# Fitting a minibinder to a cyanobacterial response regulator

A phenylalanine sat at one edge of the binding site, in a loop with a proline close by on either side. Next to that loop ran a helix carrying both charged and hydrophobic side chains. This surface belonged to a response regulator from Cyanobacteriota with a CheY-like receiver domain and an HD-GYP domain, though the sequence used may cover just one domain.

Target sequence: MQQQPMIDSSVTNISTTRRILFVDDEFDVRRVVQTCLEKIAHWTVIVAESGEEGLQKARTEQPDAIVLDVMMPVIDGSQFLSALLAQPETRSIPVVLLTAKADSLDVKQYEEMGIKGLIGKPFNPLTLHREIATALNWVV

The 84-residue starting minibinder: DDEEEDRLIVREIWKEFAREFDDEDDEEFREELEAEPKELVRELREKGVSNEDKAFIIRVYLKDQIEDYMRRRRRRRRRGRRRR

Structure prediction before any mutation:
């Protein structure tokens, strides 16, 4: 049986909506990210305001990817990622970081934990979806 | 007209932040920051984003840009003092 090469996704991408879990403790950022990804990329965005809520929703919602702020109270980005990796049902969910600490992070540590990319704040609202997609090898 | 409305959104939001940049060291950043929201507002309109959401997005964007710049400026000024 033959397998056809995928057609250019700009032509065929209308059939699948991506589901993103966005974890950030700042309401304003959650609203901006949700609006941008939903209006521009037509993705479904699930928001979580804390690391604990994010871990719960990763399990229950099974998103296609997680976009995660490193700087959260109580559970920081490395603790969040460690908890995801510890559970079979969430360890395969790809993670992209979105953080104001991009210049000061130990990026190598996070890469060794398996993140797919890191996006700095401030981010461009018009292109955030493309930056996420590029990190995840999604076609938009 | 839509372009006039976009300009008013940017102008009103810029008024909220303009006083924070009266230092001459901030001139280049201020000029850059005045130009970027105009392009952003136009693109959001073309993507069908409502005026309410455009204004909110621009305000959050500017706040983030300013906070990032101020953080970097404080680090630069601390290094300058240590070196004299």
């Amino acid at each position: 049986m033959q397998q056809q090469p995928m057609i250019d996704s700009s032509v065929t991408n209308i059939s699948t909506t991506r589901r993103i879990l966005f974890v950030d403790d700042e309401f304003d950022v959650r609203r901006v990210v949700q609006t941008c990804l939903e209006k521009i990329a037509h993705w479904t965005v699930i928001v979580a305001e804390s690391g604990e809520e994010g871990l719960q929703k990763a399990r229950t919602e099974q998103p296609d990817a997680i976009v995660l702020d490193v700087m959260m109270p109580v559970i920081d980005g490395s603790q969040f990622l460690s908890a995801l990796l510890a559970q079979p049902e969430t360890r395969s969910i790809p993670v992209v970081l979105l953080t104001a600490k991009a210049d000061s992070l130990d990026v190598k540590q996070y890469e060794e934990m398996g993140i797919k990319g890191l996006i700095g704040k401030p981010f461009n609202p018009l292109t955030l979806h493309r930056e996420i997609a590029t990190a995840l090898n999604w076609v938009v | 007209d839509d372009e006039e409305e976009d300009r008013l959104i940017v102008r009103e939001i810029w008024k909220e932040f303009a006083r924070e940049f009266d230092d001459e060291d901030d001139e280049e950043f201020r000029e850059e920051l005045e130009a970027e929201p105009k392009e952003l507002v136009r693109e959001l309109r073309e993507k069908g984003v409502s005026n309410e959401d455009k204004a909110f997005i621009i305000r959050v964007y500017l706040k983030d840009q300013i906070e990032d710049y101020m953080r970097r400026r404080r680090r630069r000024r601390r290094r300058g003092r240590r070196r004299r």

At the outset, the binder's second helix lay against target I40, P125 and L126, while its third helix reached from target D28, R31, V32 and T35 across to P122 and P125. Each round added mutations, chosen by a script, to the best design so far. Every structure here was computed rather than measured, and every verdict on binding was a prediction drawn from a modelled interface.

## Round 1: F56E + R71M

F56E + R71M left predicted binding about the same and was not kept. In helix 3, binder F56 had covered target D28, R31 and V32, whereas glutamate reached only V32. Position 71 made no lasting contact in either form. The aromatic ring appeared dispensable.

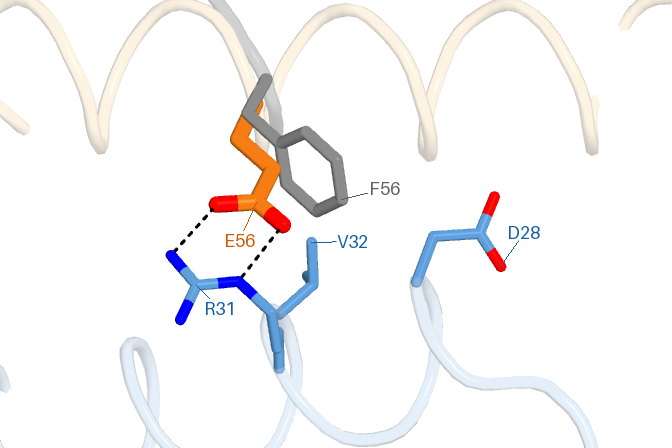
F56E beside target D28, R31 and V32, with the old side chain in gray, the new one in orange and target residues in blue. The close-ups each come from a single predicted structure, whose polar contacts are dashed; the text counts only contacts that most of the models share.

## Round 2: L44V

With L44V, computed binding went down sharply, and leucine stayed. From helix 2, it had rested on target L126. The valine design could not be placed reliably, so no new contacts could be read. Valine is shorter and less comfortable in a helix, and either property may have mattered.

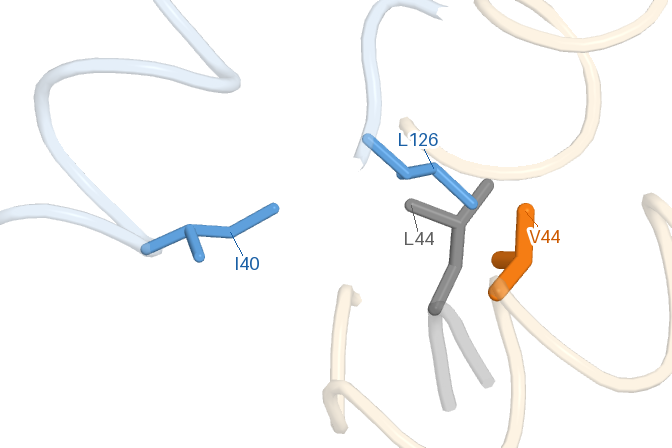
L44V with target I40 and L126.

## Round 3: V49F

V49F was predicted to strengthen binding and gave the new best design so far. In the loop between binder helices 2 and 3, valine had only grazed target K39. Phenylalanine lay across target T35, C36, K39 and I40, probably covering nonpolar surface that valine was too short to reach. Binder K47 also picked up target L126, and the backbone of binder G48 formed a hydrogen bond to target K39.

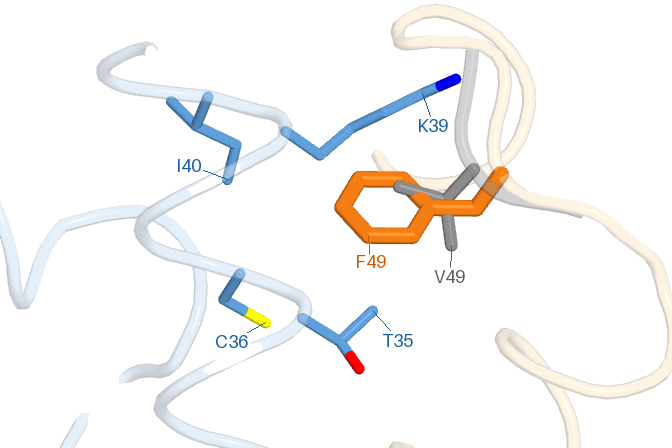
V49F with target T35, C36, K39 and I40.

## Round 4: Y61E

The modelled interaction got weaker with Y61E, which was dropped. The helix 3 tyrosine had brushed target F123 and P125, while glutamate brushed only P125. Binder L40 and I57 both lost target P125, and I57 also lost target C36. The ring may have supported its neighbours' packing in a way that a charged side chain could not.

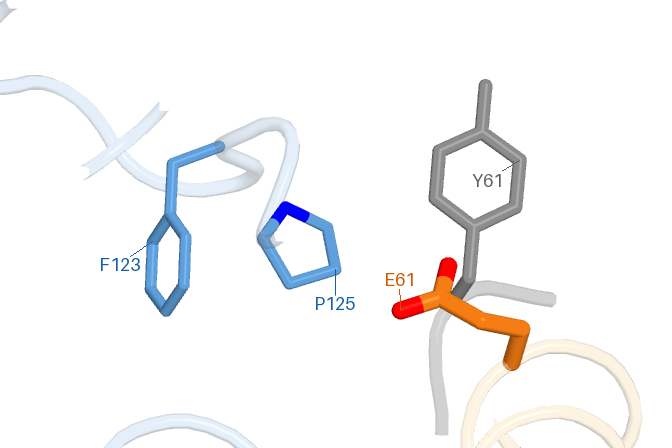
Y61E near target F123 and P125.

## Round 5: F21L + I57T + D64Q

The modelled interface improved with F21L + I57T + D64Q, and all three were carried forward. In helix 3, binder D64 had touched only target P122. The longer, neutral glutamine also reached target F123 and hydrogen bonded to its backbone. Threonine at 57 kept target P125 but gave up isoleucine's contacts with V32 and C36, and position 21 in helix 1 stayed off the interface.

Binder K47 lost target L126, and binder G48 lost its hydrogen bond. Glutamine's new bond was a plausible source of the gain, but no variant isolated it.

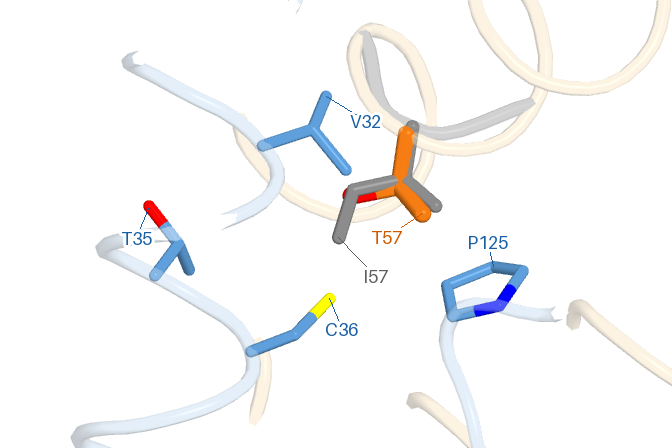
I57T with target V32, T35, C36 and P125.

## Round 6: L44Y

Predicted binding was weaker with L44Y, so it was set aside. Tyrosine kept leucine's contact with target L126 and added P125, but binder L40 lost its own hold on that proline. Together with the valine result, this suggested a space suited to a side chain of roughly leucine's size.

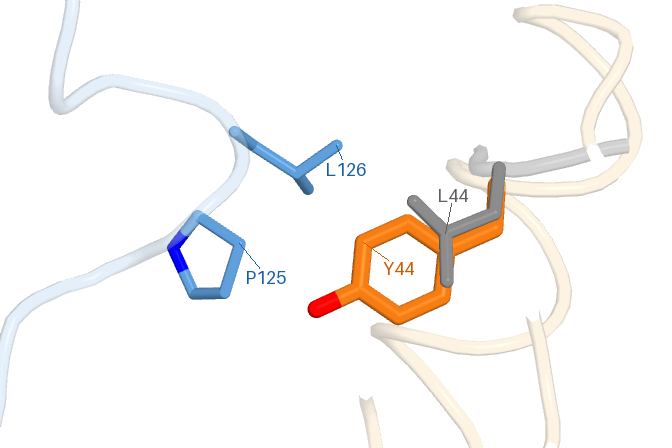
L44Y beside target P125 and L126.

## Round 7: K47M + D53G + V60T

The modelled interface deteriorated badly under K47M + D53G + V60T, and none was kept. Glycine erased binder D53's salt bridge to target R31 and its packing against T35, and may have loosened helix 3. Threonine at 60 still met target D28 and V32, while methionine at 47 kept target I40 and added L126.

Elsewhere, binder F49 lost target I40, binder K63 paired with target D28, and binder E67 came near the similarly charged target E26. Losing the aspartate looked like the main cost, though the mutations were not tested separately.

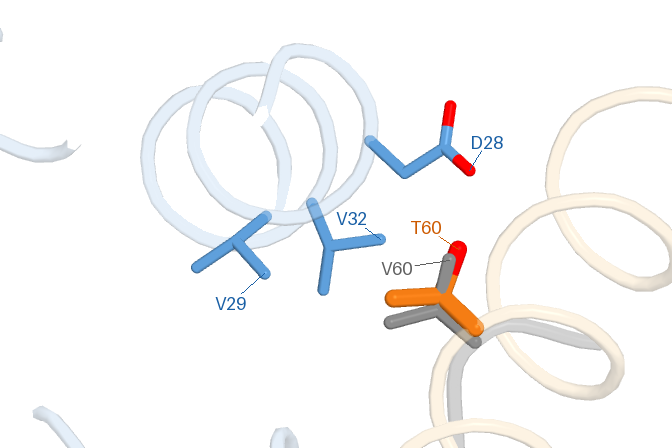
V60T with target D28, V29 and V32.

## Round 8: F56L + Q65N

Computed binding went up with F56L + Q65N, and the pair joined the best design so far. Both helix 3 side chains shrank but kept their partners: target D28, R31 and V32 for position 56, and target P122 for position 65. Binder Q64 gained target K121, while binder E52 lost its salt bridge to target R31. Smaller residues may have let the helix settle more snugly, but the contacts did not show which mutation helped.

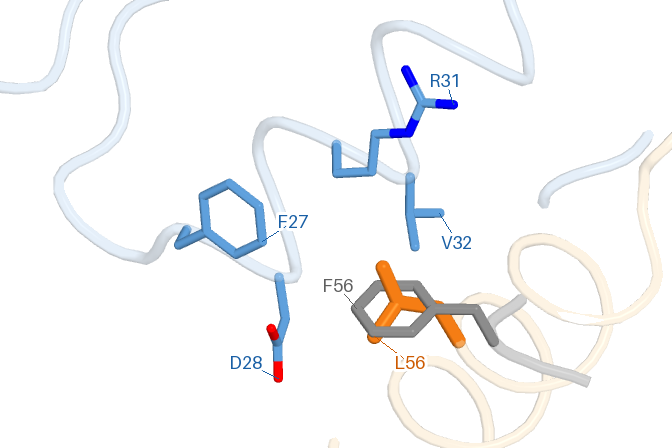
F56L with target F27, D28, R31 and V32.

## Round 9: T57Y + D68Y

T57Y + D68Y was predicted to weaken binding greatly and was discarded. Binder T57 had touched target V32 and P125. Tyrosine added T35 and C36, hydrogen bonding to the former and to the backbone of the latter. Position 68 stayed on target P122.

However, binder F49, D53 and Y61 lost target C36, T35 and P125, respectively. A bulky ring at 57 may have won its contacts by displacing its neighbours, although D68Y could have contributed to the decline.

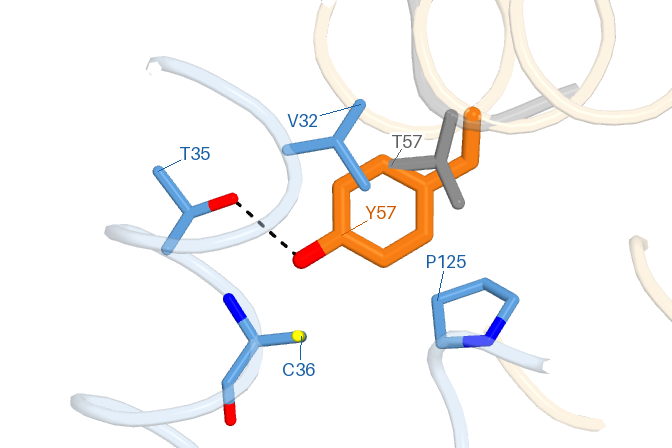
T57Y among target V32, T35, C36 and P125.

## Round 10: L44M + K47L + R72E

Computed binding held roughly steady with L44M + K47L + R72E, and the design stayed as it was. Methionine at 44 rested on target L126, which leucine by now only skimmed. Leucine at 47 met target I40 as lysine had, and position 72 had no stable partner. Binder V60 and Y61 gained target V29 and N124, respectively, while binder Q64 lost target K121.

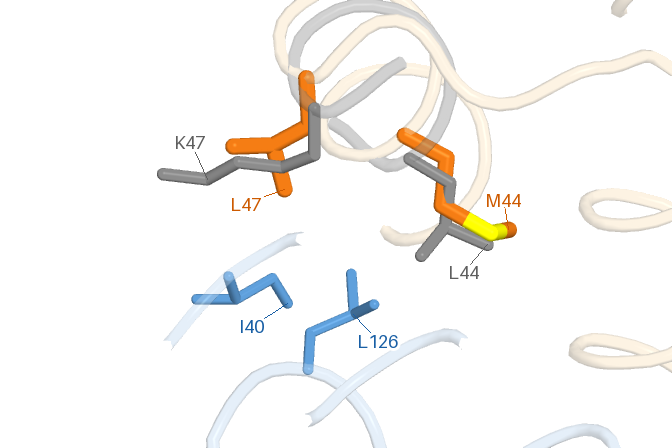
K47L and L44M with target I40 and L126.

## Round 11: E24Y

E24Y made little difference to predicted binding and was not adopted. Neither side chain at this helix 2 position engaged the target. Binder R71 gained target A100 and binder Y61 lost target P125, with no evident net effect.

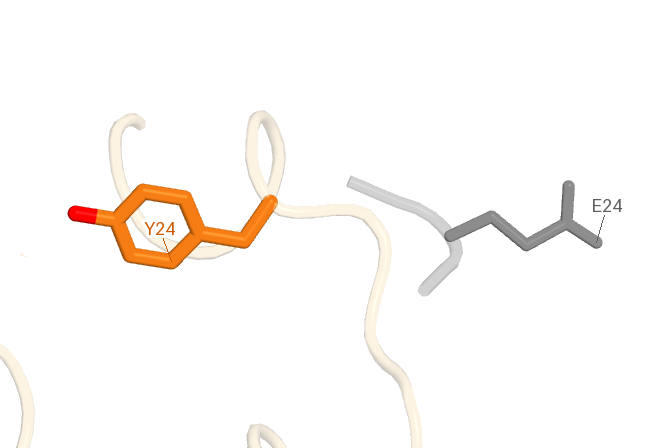
E24Y with the old binder laid onto the new pose, and no target residue close enough to draw.

## Round 12: L44M + Y61W

With L44M + Y61W, the modelled interaction got weaker, and the pair was dropped. Binder Y61 had sat against target P125, whereas tryptophan only skimmed F123, N124 and P125. As in round 10, binder M44 met target L126, binder V60 gained target V29 and binder Q64 lost target K121. Those changes had been tolerated there, so the larger ring was the likelier cause.

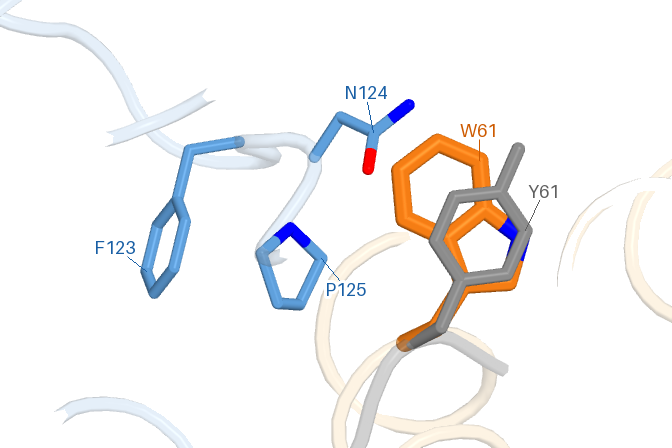
Y61W near target F123, N124 and P125.

## Round 13: E46R + K47L

The modelled interaction was about as strong with E46R + K47L as without, and neither was retained. Position 46 in helix 2 had no steady target partner with either charge. Leucine took over lysine's contact with target I40, while binder F49 lost its contact with that residue.

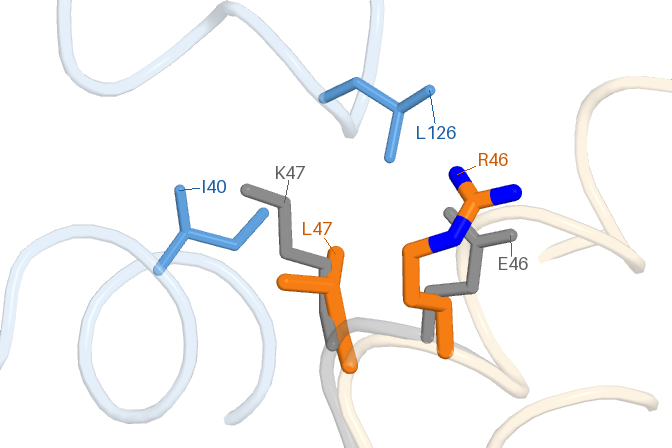
K47L and E46R with target I40 and L126.

## Round 14: K47L

On its own, K47L left computed binding essentially unchanged, so lysine remained. Leucine again lay against target I40, and binder F49 again lost it. Lysine was probably contributing through its hydrocarbon stem, since removing the charge had no clear cost.

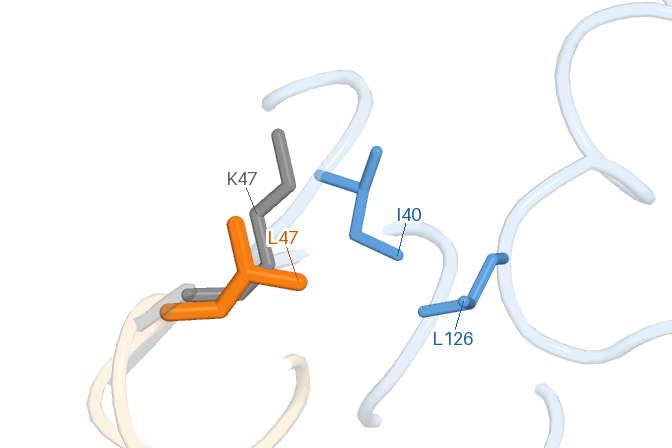
K47L beside target I40 and L126.

## Round 15: E34R + K47L

Predicted binding stayed level with E34R + K47L, which was not carried forward. Binder L47 held target I40 as lysine had, and binder F49 let go of it. Position 34 in helix 2 was out of contact before and after, which probably explained why reversing its charge did so little.

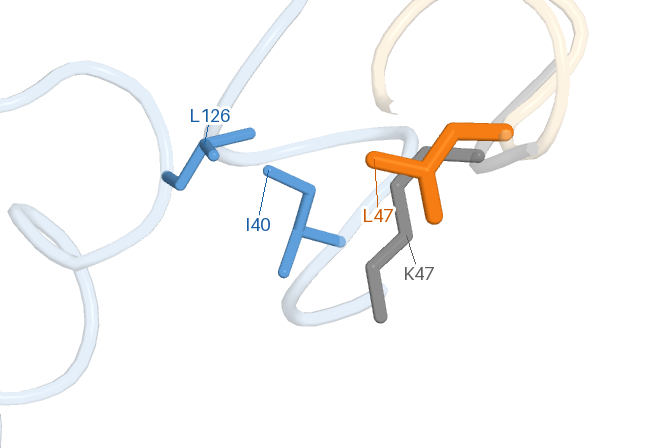
K47L with target I40 and L126.

## Round 16: G48F + N65S

Computed binding went down with G48F + N65S, and both were rejected. In the best design so far, the backbone of binder G48 was again hydrogen bonded to target K39, but phenylalanine merely grazed that lysine. Serine at 65 hardly reached target P122, where asparagine had packed. The loop may have needed glycine's flexibility, serine may have been too short, or both.

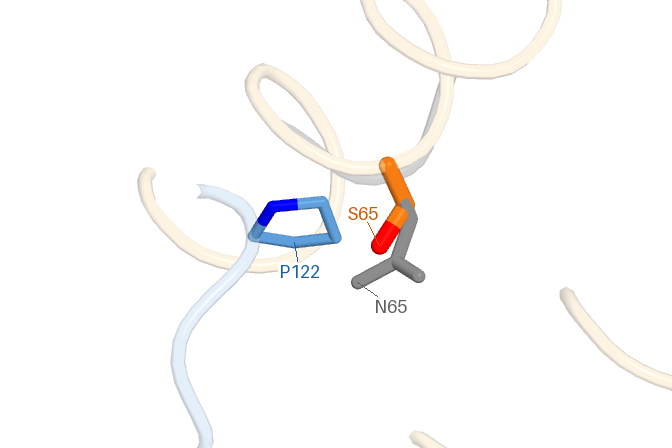
N65S beside target P122.

## Round 17: K15R + R72E

K15R + R72E had no appreciable effect on the modelled interaction and was left out. Neither position 15 in helix 1 nor position 72 in helix 3 made lasting contact with the target, before or after mutation.

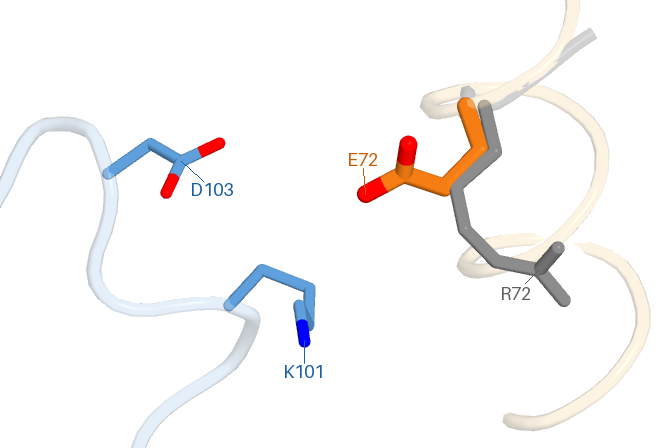
R72E with target K101 and D103.

## Round 18: E43D + Y61F

With E43D + Y61F, predicted binding was much the same, and the pair was not kept. The shorter acid at 43 in helix 2 still met target L126. Phenylalanine at 61 traded tyrosine's packing against target P125 for light contact with F123 and P125. Set against the glutamate and tryptophan results, this suggested that a ring of this size mattered more than its hydroxyl.

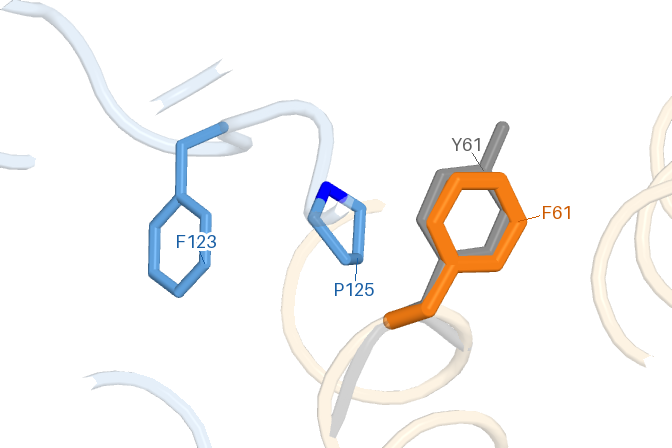
Y61F near target F123 and P125.

## Round 19: K47S + K63I

Predicted binding was far weaker with K47S + K63I, and both lysines stayed. Serine at 47 no longer reached target I40, and isoleucine at 63 in helix 3 gave up a salt bridge to target E26. Added packing by binder L44, V60 and Y61, on target L126, V29 and F123 respectively, did not compensate. Either loss, or both, could have driven the drop.

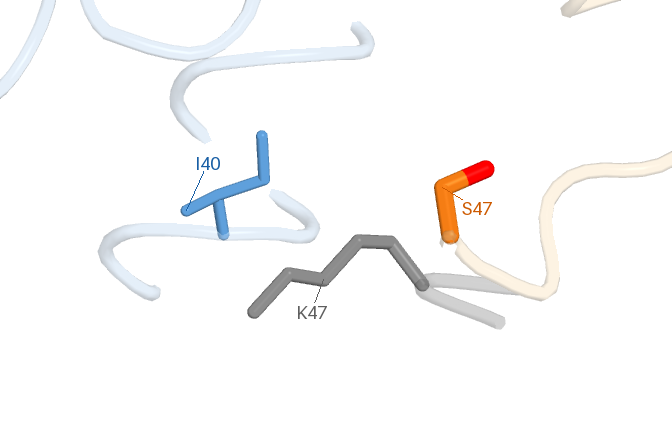
K47S beside target I40.

## The overall best design

The best design came from round 8 and carried F21L + V49F + F56L + I57T + D64Q + Q65N. Its predicted binding was far stronger than the starting design's, and its interface was modelled with confidence.

Final sequence: DDEEEDRLIVREIWKEFARELDDEDDEEFREELEAEPKELVRELREKGFSNEDKALTIRVYLKQNIEDYMRRRRRRRRRGRRRR

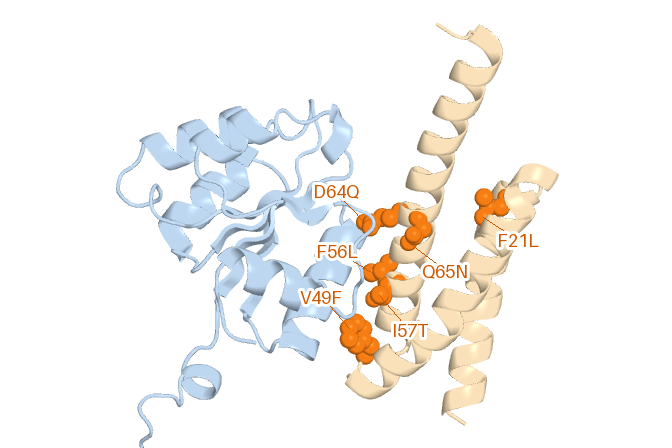
The whole final complex, with the target in pale blue, the binder in pale orange and side chains that differ from the start as orange spheres.

## What this target wanted from a binder

Along the target's helix, the predictions favored phenylalanine at binder position 49, covering target T35, C36, K39 and I40. This was the only gain traced to a single mutation. Nearby, the best binder had glycine at 48, a side chain at 47 long enough to reach target I40 (lysine or leucine), and the modestly sized L56, T57 and V60 around target V32. Binder D53 and K63 formed salt bridges to target R31 and E26. Predicted binding fell steeply when either was replaced, though always alongside other mutations.

At the target's loop, the predictions favored a binder with Q64 hydrogen bonded to the backbone of target F123, and with N65 and D68 against target P122. Binder L40 and E43 lay on target L126, with L40 also covering P125. Tyrosine or phenylalanine suited binder position 61, and leucine or methionine suited 44.

The predictions argued against valine or tyrosine at 44 and glutamate at 61. Less certainly, because they came in combinations, they disfavored bulky rings at 48 and 57, tryptophan at 61, and serine at 47 or 65. Charge changes away from the interface offered little. Overall, the models favored reaching uncovered target surface while leaving the neighbouring side chains' packing intact.